Researcher: The target is an extracellular lipase from Polyporales: MVQDGQISFYTNAFSPHCHRVHIALEETMADYTLVTIDLLKKPEWYSLKVNPAGKIPAITYGGPKHPPNEPSPDATVLVESMVIVEFLAELFPSSRLLPRDPIHRARARILVSVADSKVVDGFRGFFFAGAPADALFALFEAVQALLPPAGFAVGDGWSIADIAAAPFLVRALMLLEHEIGTYPVGEGRKALEALRGSCSMWRT

The starting binder is a nanobody: QLQLVESGGGLVQAGGSMRLSCAASGTVSPMLIGWHRQAPGKQRELVAKISGDSTSYDDSVKGRFTISRDNTKNTVYLQMNSLKVEDTAVYYCAALPGEDFLGFYWGQGTQVTVSS

This is the structural model for those sequences.
């Protein structure tokens, strides 16, 4: 395990996509500089110097050390949360975030694909767009169908599969418990009770 | 970053009225703002929330409390009428800034005490 390049991590604590990358950085024991981006008042340098799309998370990897708002032109900019997570898993293979067994690795990637395709839509629809809870229930159901009854998603430790799903699922339960979201008062608790009643995995 | 400052709390007699304010610092209006309260020995509970023009209330305060927003001051108000002793609590505002945010900010709280 040897880290050859410097890492700057452009993040915000309220982003579940950033949370994925943060878990990967910590689980790989990477040495990195954490750079908080204010999503409500994004600095102009971020789009100009780091990520033209203006989205987070992003990392810069390699090159000589520069201030985060002026990354080295020799550094590589990586974007997309699960792209970054897999990059870190490959950079630190001893972390075993990317399973070495080909079947376990394929199963992990299936869960990542399901999480990416259903988590964003199911989450945004209910919490922010006034959609009924059906899409949120479909998300939990799809993830549940791919998980073993207990333990980690694949094998006996954290993997890219757990990293893909956990930040969204944990936040969904927390938001429902506190009635946070655009839905009427009471609908969060109803949805939480329905999730806990339909699957024992979400009870704890 | 978003900061929330509550004001307007204090002592009031039962049947009285009080208006709480929650000023959000910064140039961005949060997507949703809510008022929560925590009575001694109880869990924090949502009282009212506002998102855009939409409002929603807990049944215990419906008809007595009104949440409103002044976008020119980036401030949310909770008008509390017909106050009861059981409304005694620390009142917190909370904000969900936007859909890219899956957390919420809390203010420090303001004490409301309703005397009989």
């Amino acid at each position: 395990m040897v880290q050859d390049g410097q890492i700057s991590f452009y993040t915000n604590a309220f982003s579940p996509h950033c949370h994925r990358v943060h878990i990967a950085l910590e689980e790989t024991m990477a040495d990195y500089t954490l750079v908080t981006i204010d999503l409500l008042k994004k600095p102009e340098w971020y789009s100009l110097k780091v990520n033209p799309a203006g989205k987070i998370p992003a990392i810069t990897y390699g090159g000589p050390k520069h201030p985060p708002n002026e990354p080295s032109p020799d550094a590589t900019v990586l974007v997309e949360s699960m792209v970054i997570v897999e990059f870190l898993a490959e950079l630190f293979p001893s972390s075993r975030l990317l399973p070495r067994d080909p079947i376990h690795r394929a199963r992990a990637r299936i869960l990542v694909s399901v999480a990416d395709s259903k988590v964003v839509d199911g989450f945004r629809g209910f919490f922010f767009a006034g959609a009924p809870a059906d899409a949120l229930f479909a998300l939990f159901e799809a993830v549940q169908a791919l998980l073993p009854p207990a333990g980690f998603a694949v094998g006996d430790g954290w993997s890219i599969a757990d990293i893909a799903a956990a930040p969204f699922l944990v936040r969904a339960l927390m938001l429902l418990e506190h009635e946070i979201g655009t839905y009427p008062v009471g609908e969060g608790r109803k949805a939480l009770e329905a999730l806990r009643g339909s699957c024992s995995m979400w009870r704890t | 970053q978003l900061q929330l400052v509550e004001s307007g709390g204090g002592l009031v007699q039962a049947g009285g009225s009080m208006r709480l304010s929650c000023a959000a610092s910064g140039t961005v209006s949060p997507m949703l703002i809510g008022w929560h309260r925590q009575a001694p020995g109880k869990q924090r509970e949502l009282v009212a929330k506002i998102s855009g023009d939409s409002t929603s209330y807990d049944d215990s305060v419906k008809g007595r409390f009104t949440i409103s927003r002044d976008n020119t001051k980036n401030t949310v108000y909770l008008q509390m009428n017909s106050l009861k002793v059981e409304d005694t609590a620390v009142y917190y505002c909370a904000a969900l800034p936007g859909e890219d945010f899956l957390g919420f900010y809390w203010g420090q709280g303001t004490q409301v005490t309703v005397s009989s």

Where do they meet?

Modeller: Every structure and binding change here is a computational prediction, not an observation. Numbering runs sequentially along each chain, without an antibody scheme. The binder's CDR3 loop covers a largely hydrophobic surface that includes target Phe14, Leu39, Leu40, Phe128, Leu175 and Ile180, along with the charged Arg124 and Arg171. CDR2 meets the target loop from Glu179 to Val185, and CDR1 touches both regions.

Researcher: Is K49I better, worse or a tie with the start, our first parent sequence?

Modeller: Far worse, by prediction. Binder Lys49, in CDR2, hydrogen-bonds to the backbone of target Glu179, Gly181 and Tyr183. An isoleucine side chain cannot do that, which probably explains the loss, though this candidate has no reliable pose to inspect.

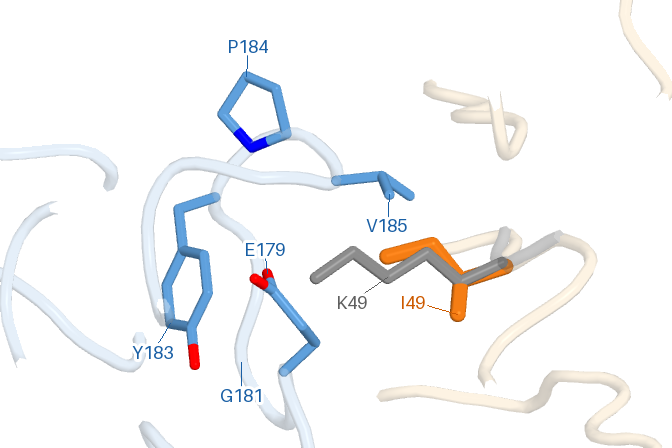
K49I overlaid on the parent's pose, with the old side chain gray, the new one orange, and target residues including Glu179, Gly181 and Tyr183 blue. Each close-up shows one of several predicted models, with close polar atoms joined by dashes; the discussion ignores those that don't recur across predictions.

Researcher: Does S56Y reduce the binder's affinity?

Modeller: Yes, predicted affinity falls sharply. Binder Ser56, in CDR2, rests against target Pro184 and Val185 and hydrogen-bonds to the Val185 backbone. The tyrosine candidate cannot be placed with confidence, so the cause is unclear. The parent sequence stays.

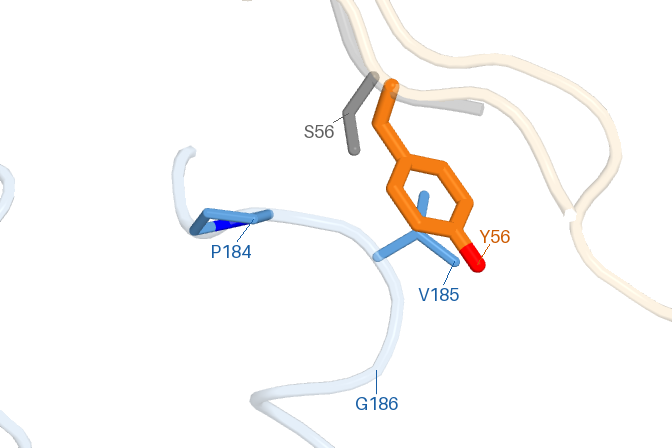
S56Y overlaid on the parent's pose beside target Pro184, Val185 and Gly186.

Researcher: Does F104L weaken the interaction?

Modeller: No, the modelled interaction tightens, and the replacement is kept. In CDR3, Phe104 lies against target Leu175, His178 and Ile180. Leucine keeps the latter two and meets Met174 instead of Leu175, so a smaller, branched hydrophobe may fit this helix better.

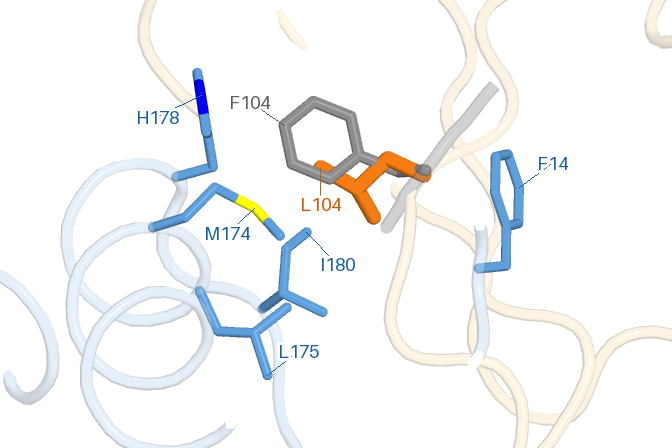
F104L with target Met174, Leu175, His178 and Ile180.

Researcher: Would G103D bind better or worse than this new parent sequence?

Modeller: Worse, the prediction says. Binder Gly103 only grazes target Phe14, whereas aspartate packs against it and forms a salt bridge with target Arg171. Those gains do not explain the decline. Desolvating the charge or losing glycine's flexibility might cost more than they return.

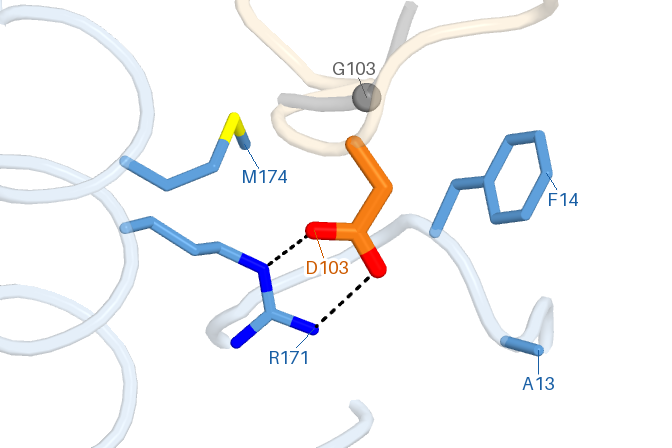
G103D with target Phe14, Arg171 and Met174.

Researcher: How would you tag L32I: better, worse or tie?

Modeller: Better as computed, so it joins the parent sequence. Leu32, in CDR1, contacts target Gly181. Isoleucine also reaches target Phe128, while binder Leu96 gains target Leu175. Moving the branch point seems to fill this hydrophobic area more snugly.

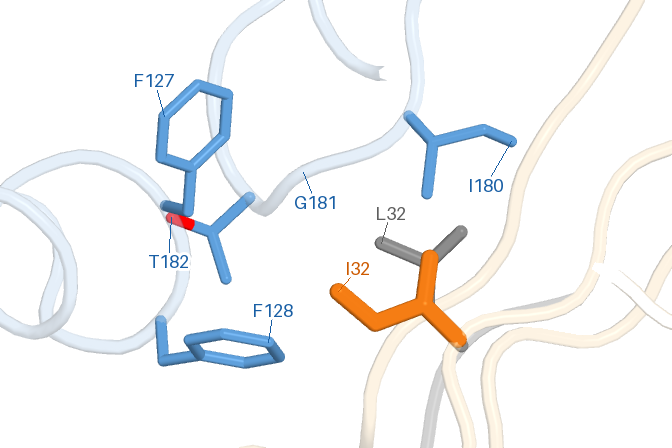
L32I with target Phe128, Ile180 and Gly181.

Researcher: On this parent sequence, does S56Y reduce affinity?

Modeller: No, predicted affinity increases, and tyrosine is carried forward. It trades serine's hydrogen bond to target Val185 for packing along Thr182, Tyr183 and Pro184. Binder Ser51 gains a hydrogen bond to target Thr182, and binder Asp58 takes over from Lys49 against target Val185. This replacement fares very poorly without F104L and L32I, so its effect depends on the background, though the contacts do not show why.

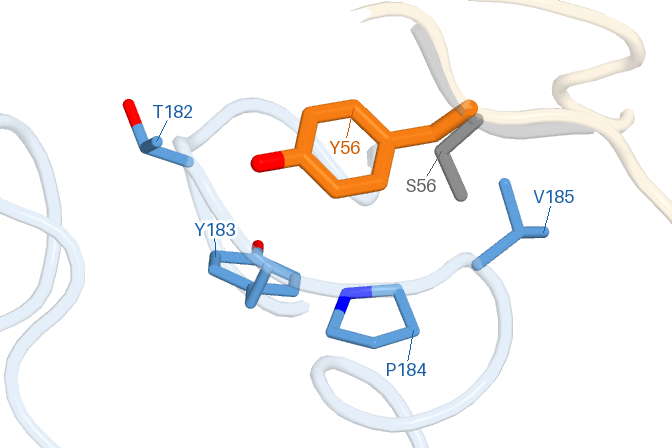
S56Y with target Thr182, Tyr183, Pro184 and Val185.

Researcher: Does S51Y/Y56A/E99P/F101L weaken the interaction?

Modeller: No, it is predicted to tighten, and this candidate becomes the parent sequence. In CDR2, Tyr51 exchanges serine's hydrogen bond to target Thr182 for packing against Thr182 and Phe128, while Ala56 gives up most of tyrosine's contact with the target loop. In CDR3, Pro99 still lies against target Arg124 and Phe128 but lacks glutamate's salt bridge to Arg124. Binder Leu101 reaches target Asn12, Phe14, Leu39 and Leu40, where the parent's phenylalanine meets only Leu39. Broader nonpolar contact may outweigh the lost polar bonds, but no single replacement can take the credit.

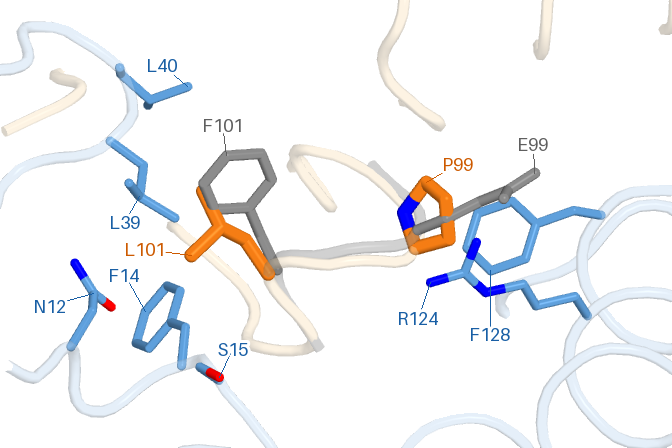
F101L and E99P with target Asn12, Phe14, Leu39, Leu40, Arg124 and Phe128.

Researcher: Would D100F bind better or worse than that?

Modeller: Neither; expected binding is about the same, and aspartate stays. Binder Asp100 forms a salt bridge with target Arg124. Phenylalanine merely brushes target Phe14, Ser15 and Pro16, and binder Pro99 loses its Arg124 contact too. The bridge apparently adds little.

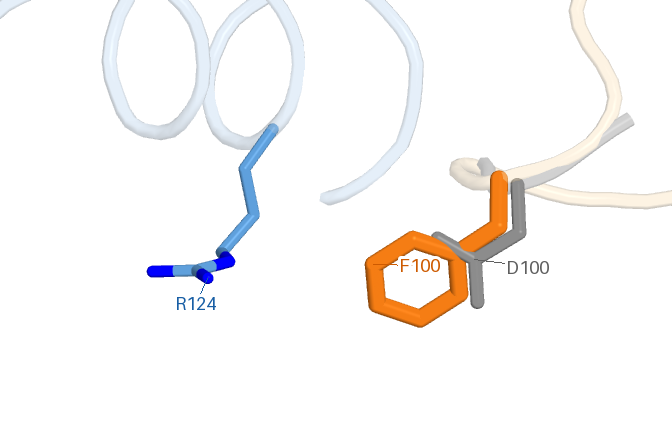
D100F with target Arg124.

Researcher: Is L96V better, worse or a tie?

Modeller: Worse in the model. Leu96, in CDR3, spans target Phe128, Leu175 and Ile180, but valine reaches only Ile180. With one carbon fewer, it is probably too short to cover this patch, so leucine remains.

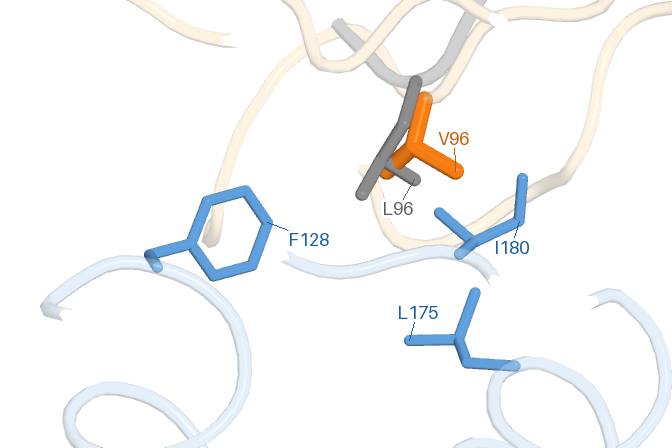
L96V with target Phe128, Leu175 and Ile180.

Researcher: Does Y51K lower affinity?

Modeller: Yes, computed affinity decreases. Binder Tyr51 contacts target Phe128 and Thr182, and lysine keeps only Thr182. An aromatic ring is likely a better neighbour for Phe128 than a flexible, charged chain.

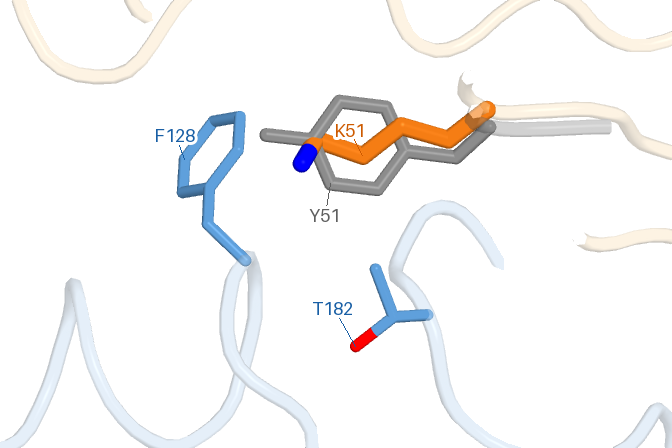
Y51K with target Phe128 and Thr182.

Researcher: Does G98I loosen the interaction?

Modeller: Yes, it weakens the modelled interaction. Gly98, in CDR3, hardly meets target Phe128. Isoleucine gains target Leu40, but binder Met31 loses that same residue and binder Tyr51 loses target Phe128. The added bulk may disturb packing that is already in place.

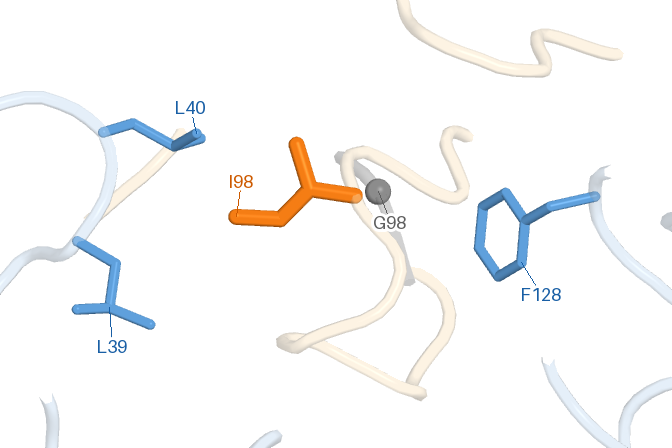
G98I with target Leu39, Leu40 and Phe128.

Researcher: Would K49H bind better or worse than the parent sequence?

Modeller: It is predicted to bind far worse. Binder Lys49 bonds to the backbone of target Glu179, Gly181 and Tyr183, while histidine retains only Gly181. Binder His36 also loses its hydrogen bond to the backbone of target His178. Lysine's long reach and ammonium tip seem suited to gathering the loop's carbonyls in a way neither histidine nor isoleucine matches.

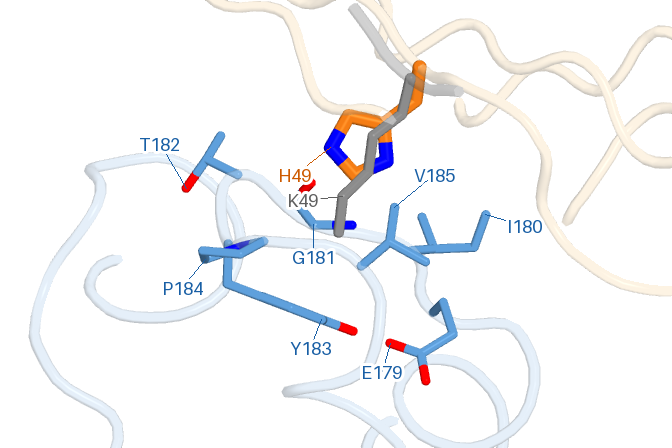
K49H with the target loop from Glu179 to Val185.

Researcher: Which tag fits D100N: better, worse or tie?

Modeller: A predicted tie, leaving the parent sequence unchanged. Asparagine turns the salt bridge with target Arg124 into a hydrogen bond. Together with D100F, this suggests binder position 100 does not need a charge.

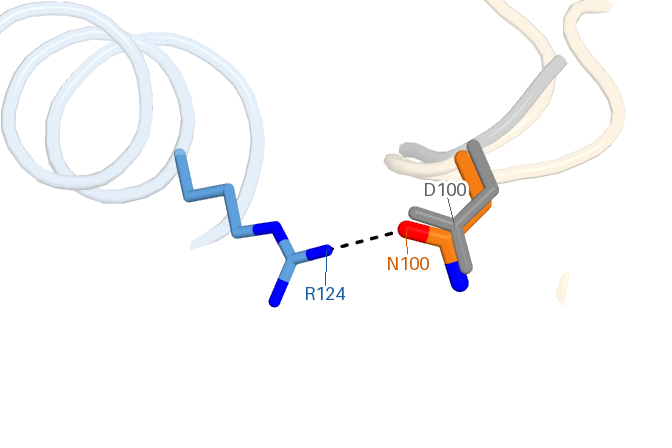
D100N with target Arg124.

Researcher: Does A56W reduce affinity?

Modeller: Yes, expected affinity drops steeply. Binder Ala56 only skims target Tyr183 and Val185. Tryptophan packs against Val185, but binder Leu46 loses that contact, binder His36 its bond to target His178, and binder Met31 its contact with target Leu40. Since tyrosine helps in one background, bulk is not always harmful here; the larger indole may shift how this binder sits.

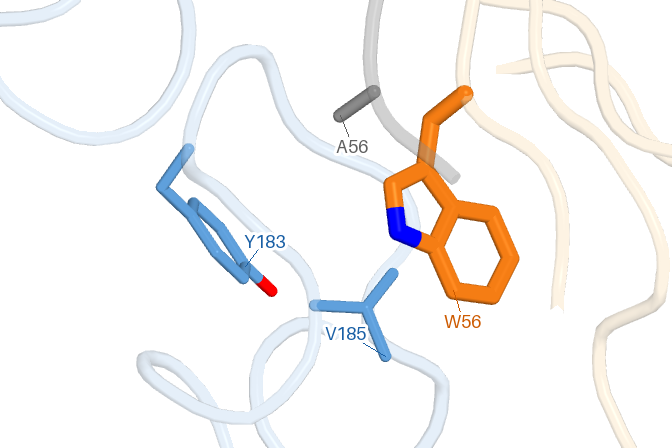
A56W with target Tyr183 and Val185.

Researcher: Does M31Y/K49L/D58F/G98F weaken the interaction?

Modeller: Yes, greatly, according to the prediction. In the parent sequence, Met31 meets target Leu40, Lys49 bonds to the target loop, Asp58 rests on target Val185, and Gly98 grazes target Phe128. No dependable pose emerges for the candidate. Losing lysine is a plausible cause given K49I and K49H, but the four effects cannot be separated.

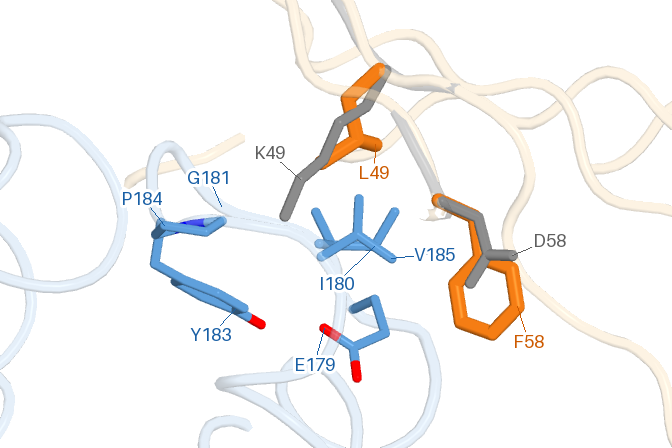
K49L and D58F overlaid on the parent's pose beside target Glu179, Gly181, Tyr183 and Val185.

Researcher: Would L101D bind better or worse than the parent sequence?

Modeller: Far worse, as modelled. Binder Leu101 sits among target Asn12, Phe14, Leu39 and Leu40, and aspartate holds only Leu39. Nearby, binder Leu102 loses its backbone hydrogen bond to target Arg171, and binder Leu104 loses target Met174. A carboxylate in this mostly nonpolar spot probably unsettles the neighbouring stretch of CDR3.

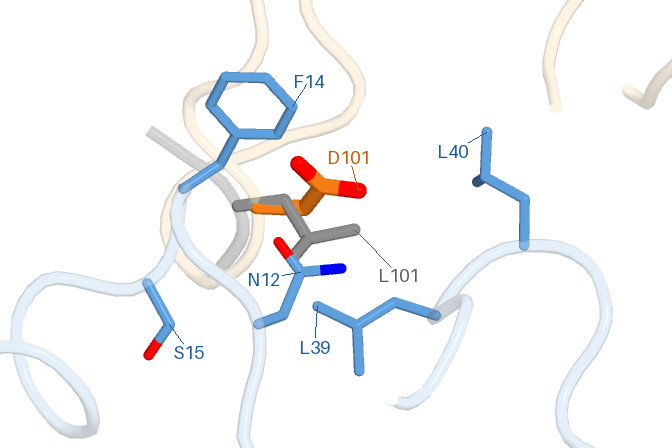
L101D with target Asn12, Phe14, Leu39 and Leu40.

Researcher: Which candidate ranks highest overall?

Modeller: The one carrying L32I/S51Y/S56A/E99P/F101L/F104L relative to the start. It is predicted to bind far better than the start, with a confidently modelled interface.

Its sequence is: QLQLVESGGGLVQAGGSMRLSCAASGTVSPMIIGWHRQAPGKQRELVAKIYGDSTAYDDSVKGRFTISRDNTKNTVYLQMNSLKVEDTAVYYCAALPGPDLLGLYWGQGTQVTVSS

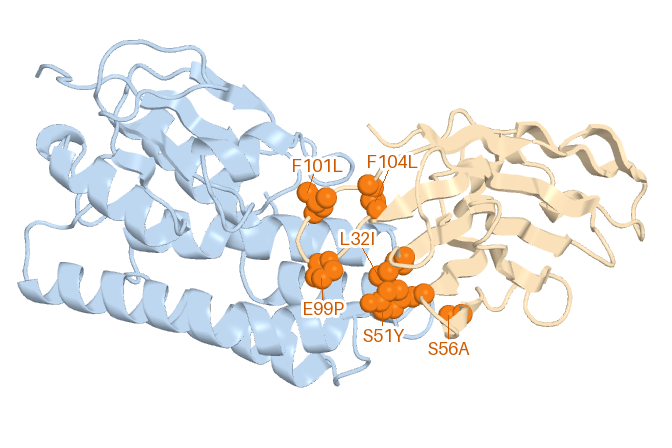
The whole final complex, with the target pale blue, the binder pale orange, and side chains that differ from the start as orange spheres.

Researcher: So what does this target want from a binder?

Modeller: The predictions favor lysine at binder position 49, bonding to the backbone of target Glu179, Gly181 and Tyr183, together with closely fitted hydrophobic side chains. Around target Phe128, they favor binder Ile32, an aromatic residue at 51, and leucine's reach at 96. Binder Leu101 suits the patch of target Phe14, Leu39 and Leu40, and binder Leu104 suits target Met174, His178 and Ile180. Binder Leu102 pairs its backbone with target Phe14 and packs widely, although no candidate tests it.

They disfavor replacing binder Lys49, shortening 96, adding bulk at 98, or placing aspartate at 101 or 103, lysine at 51 or tryptophan at 56. Tyrosine at 56 depends on the background, while position 100 tolerates both replacements tried. Salt bridges to the target's arginines bring no clear predicted benefit; hydrogen bonds to its loop backbone and nonpolar fit appear to count for more.